# Supplementary Note: Substitutions in a Three-Helix Minibinder against a Bacterial DUF1643 Domain-Containing Protein

A tyrosine sits at the centre of this site, in a target loop that also carries a histidine, two leucines, a proline and a second tyrosine. It offers a binder a broad aromatic surface, and positively charged lysine and arginine side chains lie nearby. The target is a DUF1643 domain-containing protein from Bacteria, and the binder is an 86-residue minibinder. No laboratory measurement enters this note: the structures and the effects on binding are all computational predictions.

Target sequence: MALISECENYRYWLERSWEQEGSKEEELLFVLLNPSTADDKTDDPTIRKLRGFTSRWGYRKFKVVNLYALRSSKPDVLKADHSPVGAENDYWLKRLLGEHRTIVCAWGNHADKRRVQYFRGLADELGVSLLCLGKTKQGQPRHPLYLPYDQKLETYV

Starting binder sequence: MKKKNISKEEARQIGRELLKLFDKVVKQDQGDKSAADHTEEEFLDFMKPNLDSAEYPGLSEKQAKLIMEEGLKLFRKFKKKYGRNQ

The central tyrosine is Y146 of the target. In the starting model, binder residues F46 and P49, both on helix 2, pack against it. Helix 1 of the binder covers the neighbouring stretch: L21, K24 and V25 rest on target P148, Q28 packs on target Y149 and hydrogen-bonds to its backbone, and D29 forms a salt bridge with target K49. K24 also pairs with target D150. At the end of helix 2 and in the loop after it, L51, D52, A54 and L59 hydrogen-bond with target residues N109, K135 and K137.

Each design below alters the best design so far, called the template. A substitution enters the template only when the design is predicted to improve on it.

## 1. S53P

This design replaces S53, in the binder loop after helix 2, with proline. S53P is predicted to be strongly affinity-reducing, and the template is unchanged. The original serine makes only slight contact with target K135, T136, K137 and R142. With proline the model no longer places the binder dependably, so no new contacts can be read. Proline is rigid and has no backbone N–H, which may disturb a segment whose neighbours L51, D52 and A54 bond to the target through their backbones.

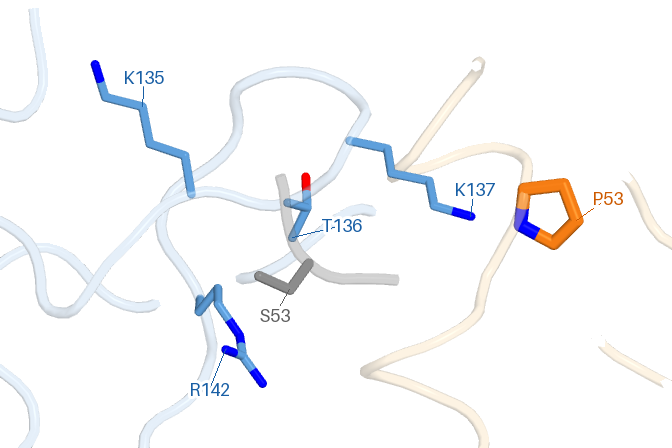
Close-up of S53P laid onto the earlier design's pose, with the old side chain in gray, the new one in orange and target residues K135, T136, K137 and R142 in blue. Here and below, any dashes link polar atoms that lie close in one sampled model; only those that persist from model to model count as bonds in the text.

## 2. F46Q

Here F46, on binder helix 2, becomes glutamine. It seems from the predictions that F46Q, placed in the template, is highly unfavorable to binding, so F46 stays. The phenylalanine packs on target Y146; the glutamine variant has no reliable modelled position at the site. A likely reason is that a polar amide is a poor substitute for an aromatic ring against a tyrosine.

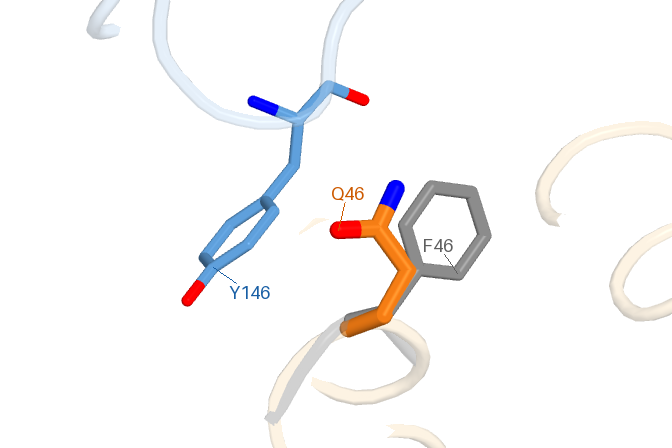
Close-up of F46Q laid onto the earlier design's pose, with target residue Y146.

## 3. A64D

The substitution is at A64, on binder helix 3, where alanine has no steady contact with the target. Scoring A64D suggests better binding to the target, and the aspartate joins the template. D64 forms a salt bridge with target K137, while the backbone hydrogen bond from binder L59 to that same lysine disappears. The gain plausibly reflects the attraction between an acidic side chain and a basic one.

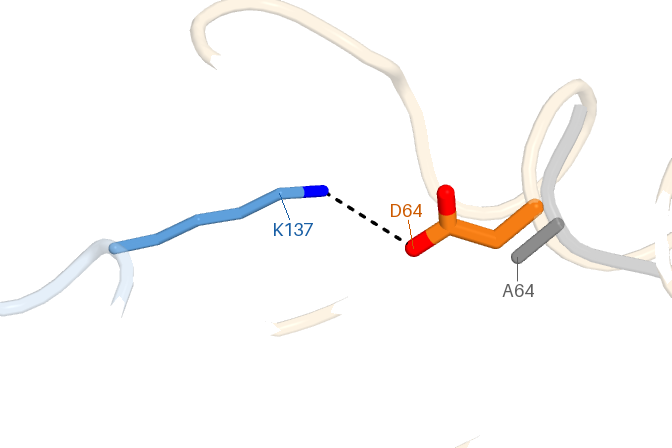
Close-up of A64D, with target residue K137.

## 4. Q28R

Q28, on binder helix 1, is replaced by arginine. What happens to predicted binding with Q28R is that it goes down sharply, and the template keeps glutamine. Q28 packs on target Y149 and its side chain hydrogen-bonds to that residue's backbone. The arginine variant yields no trustworthy placement, so the fate of those contacts is unknown. Arginine is larger and carries a charge, and the space that suits glutamine may not accommodate it.

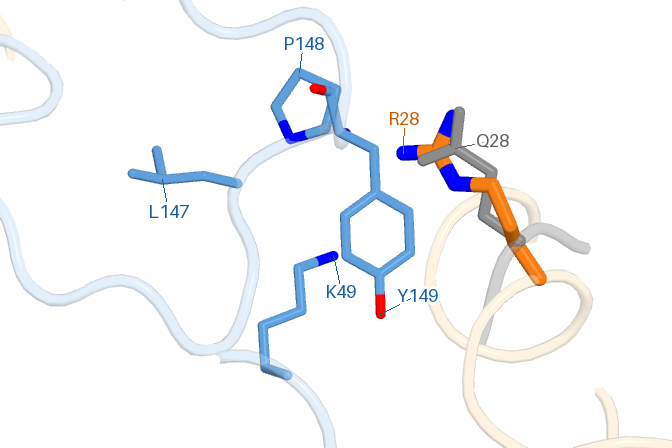
Close-up of Q28R, with target residues K49, L147, P148 and Y149.

## 5. Q28V

The same position now receives valine, a smaller and nonpolar residue. Swap in Q28V and the binder ends up, by prediction, far weaker than the template, which again retains Q28. V28 still packs on target Y149, but the hydrogen bond to the Y149 backbone is gone, and binder K24 no longer packs on target P148. Valine's side chain cannot hydrogen-bond, so packing alone appears insufficient here.

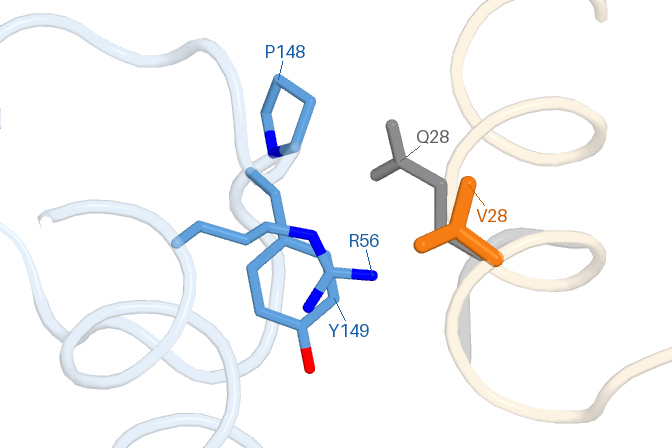
Close-up of Q28V, with target residues R56, P148 and Y149.

## 6. L21A

L21, on binder helix 1, is cut back to alanine. The L21A variant's affinity for the target is estimated to be far lower than the template's, and the leucine remains. L21 packs on target P148, whereas A21 has no steady contact. Losses extend to other binder residues: K24 leaves P148, P49 leaves Y146, and N50 gives up its hydrogen bond to the Y146 backbone. Alanine is probably too small to fill the space against the proline.

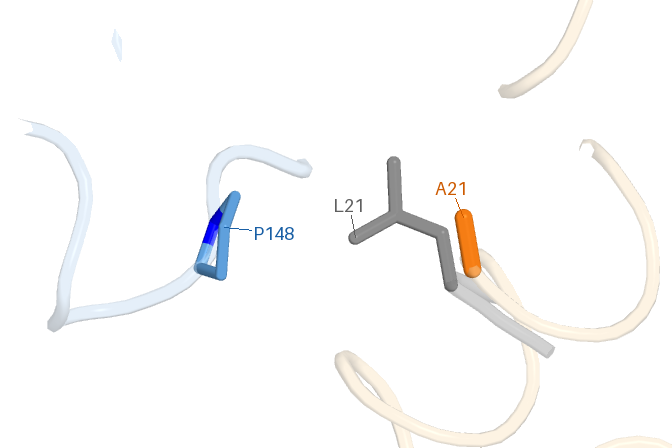
Close-up of L21A, with target residue P148.

## 7. D29G and L51Y

Two substitutions arrive together: D29G on binder helix 1 and L51Y on binder helix 2. The pair is predicted to be strongly affinity-reducing, and neither change is kept. D29 packs on target K49, forms a salt bridge with it and hydrogen-bonds to target Y149; L51 offers a backbone hydrogen bond to target K137. The double variant has no dependable modelled pose. Glycine has no side chain with which to pair with K49, which may contribute, but the design cannot show how the loss divides between the two positions.

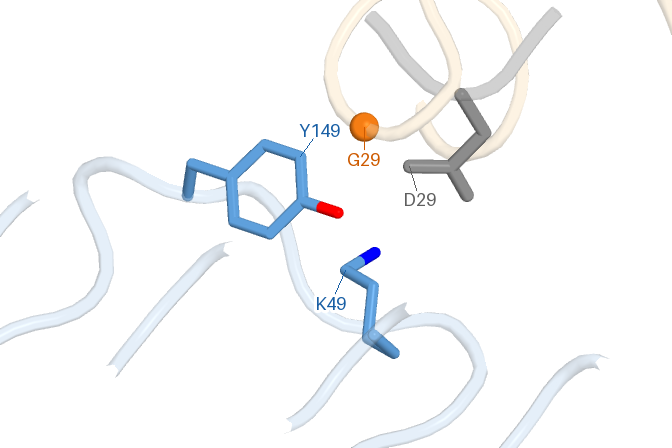
Close-up of D29G, with target residues K49 and Y149.

## 8. P49F and S60D

This design combines P49F, on binder helix 2, with S60D, in the loop before helix 3. It seems from the modelling that the pair, placed in the template, is favorable to binding, and both substitutions are carried forward. P49 packs only on target Y146; F49 reaches H143, Y146 and L147. Position 60 has no steady target contact with either residue. Elsewhere, N50 loses its bond to the Y146 backbone, L59 regains its backbone bond to K137, and D52 bonds to the K137 backbone through its side chain instead of its own backbone. The larger aromatic surface of F49 is a plausible contributor, though the design does not separate it from S60D.

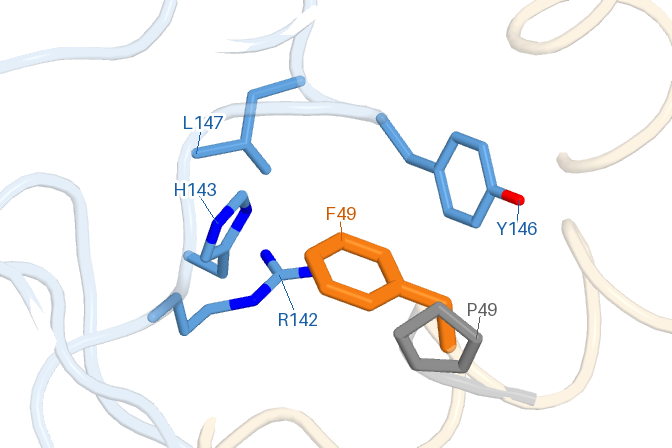
Close-up of P49F, with target residues R142, H143, Y146 and L147.

## 9. G58D

G58, a binder loop residue without steady target contact, becomes aspartate. Scoring G58D suggests better binding to the target, and the substitution enters the template. D58 lies near target K137 but makes little contact with it. Around it, F49 and S53 now pack on target R142, and D52 returns to backbone-to-backbone bonding with K137. Against this, D64 loses its salt bridge with K137 and L59 its backbone bond. A further negative charge near a lysine may help, but the mixed contacts do not settle the cause.

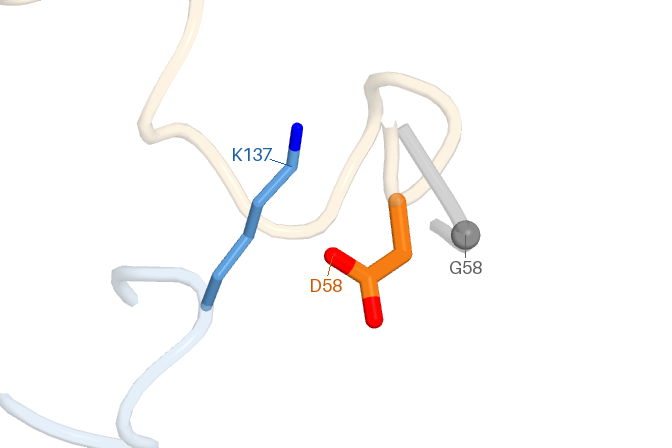
Close-up of G58D, with target residue K137.

## 10. P57E

Next to D58, P57 is changed to glutamate. What happens to predicted binding with P57E is that it stays about where it was, so the template keeps proline. P57 gives a backbone hydrogen bond to target K137; E57 only grazes that lysine. Y56 and L59 gain backbone bonds to K137, while L51 loses its own and F49 no longer packs on R142. These gains and losses may roughly cancel.

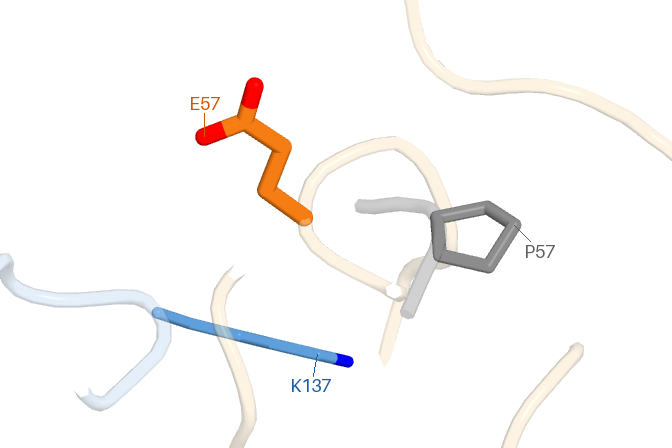
Close-up of P57E, with the old binder laid onto the new pose and target residue K137.

## 11. H38S

H38 lies in the loop between binder helices 1 and 2, and here it becomes serine. Swap in H38S and the binder ends up, by prediction, binding much like the template, which is left as it was. Neither residue has a steady target contact, which fits the small effect. The model does lose the hydrogen bond between binder D29 and target Y149, without a clear penalty.

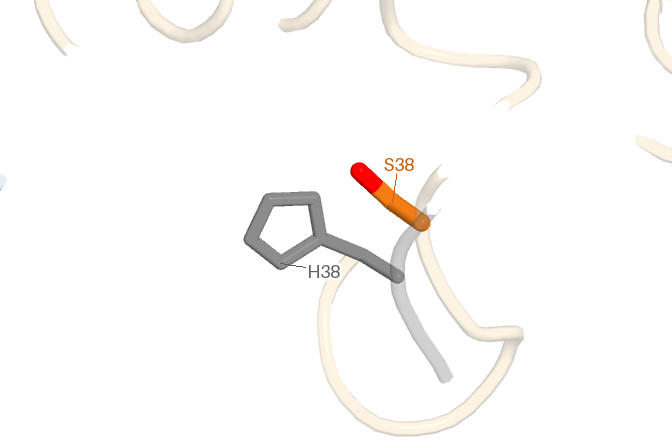
Close-up of H38S, with no target residue close enough to be drawn.

## 12. F49L

This design revisits position 49 alone, exchanging phenylalanine for leucine. The F49L variant's affinity for the target is estimated to be lower than the template's, and F49 is retained. The phenylalanine packs on target R142, H143, Y146 and L147, while L49 keeps only Y146. Leucine is smaller and lacks an aromatic ring, which probably explains the narrower reach.

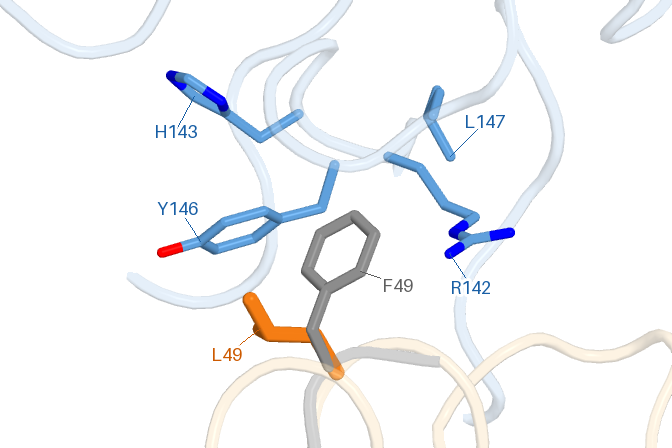
Close-up of F49L, with target residues R142, H143, Y146 and L147.

## 13. F46L

Position 46 is also tested with leucine. F46L is predicted to be affinity-reducing, so the phenylalanine stays. Both residues pack on target Y146, and the listed contacts alone do not explain the difference. Leucine remains greasy but is not aromatic, and a ring may suit the tyrosine better.

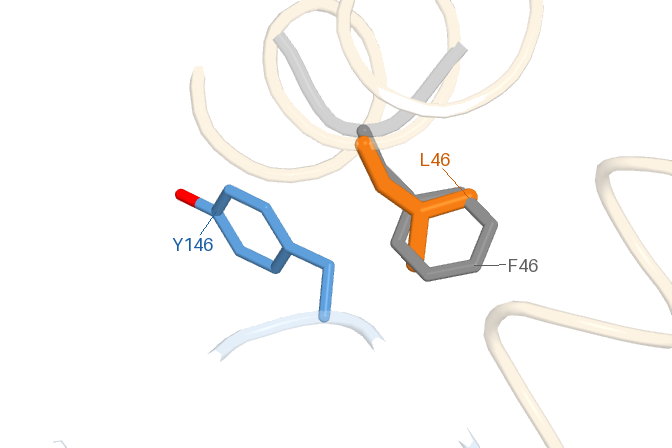
Close-up of F46L, with target residue Y146.

## 14. G83K

G83, near the binder's C-terminus, becomes lysine. It seems from the predictions that G83K, placed in the template, is inconsequential for binding, and glycine is kept. Neither residue has a steady target contact, so the added positive charge probably sits too far from the site to matter.

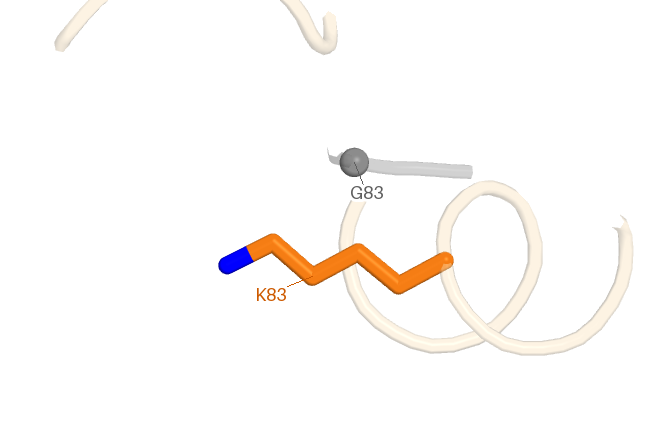
Close-up of G83K, with no target residue close enough to be drawn.

## 15. N50M

N50, on binder helix 2, is replaced by methionine. Scoring N50M suggests poorer binding to the target, and the template keeps asparagine. N50 hydrogen-bonds to target R142; M50 makes only light contact with R142, Y146 and L147. D64 recovers its salt bridge with K137 and L59 its backbone bond, but K24 stops packing on P148 and V25 on Y146. Methionine's nonpolar side chain cannot replace the polar bond to arginine, a likely part of the loss.

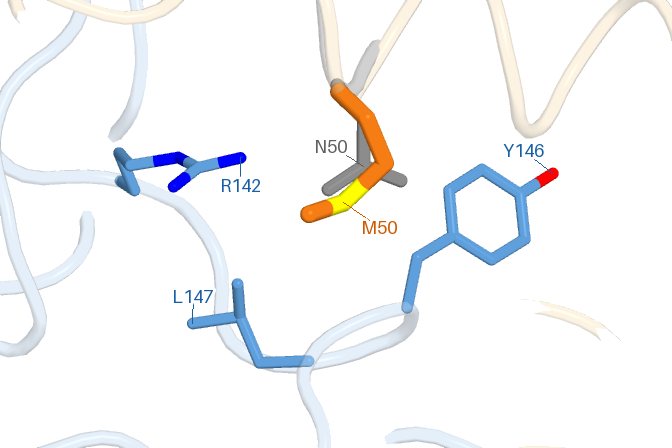
Close-up of N50M, with target residues R142, Y146 and L147.

## The final design

The best design carries A64D, P49F, S60D and G58D, and is predicted to bind far better than the starting binder. Its modelled interface is confident.

Final binder sequence: MKKKNISKEEARQIGRELLKLFDKVVKQDQGDKSAADHTEEEFLDFMKFNLDSAEYPDLDEKQDKLIMEEGLKLFRKFKKKYGRNQ

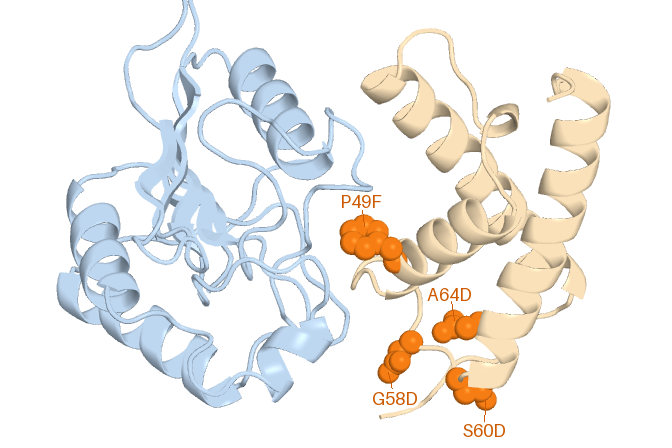
The whole final complex, with the target in pale blue, the binder in pale orange and the side chains that differ from the start as orange spheres.

## What this target wants from a binder

The predictions favor aromatic side chains facing target Y146. At position 46, phenylalanine outranks both leucine and glutamine. At position 49 it outranks leucine, and it also improves on proline, though that comparison includes S60D.

Along helix 1, position 21 needs a greasy side chain large enough to reach P148. Position 28 favors glutamine, which combines packing on Y149 with a hydrogen bond; neither valine nor arginine serves. An acid at position 29 suits K49, but its removal was tested only alongside L51Y, so its importance remains an inference.

On helix 2, position 50 favors a polar asparagine that can bond to R142 over methionine. Near K137, acids at positions 58 and 64 are favored over glycine and alanine, even though the D64 salt bridge is absent from the final model. An acid at position 57 brings no further gain.

What to avoid is proline at position 53, shortened side chains against P148, and the loss of polar partners beside Y149 and R142. Positions 38 and 83, away from the contact surface, tolerate the changes tried and offer little leverage.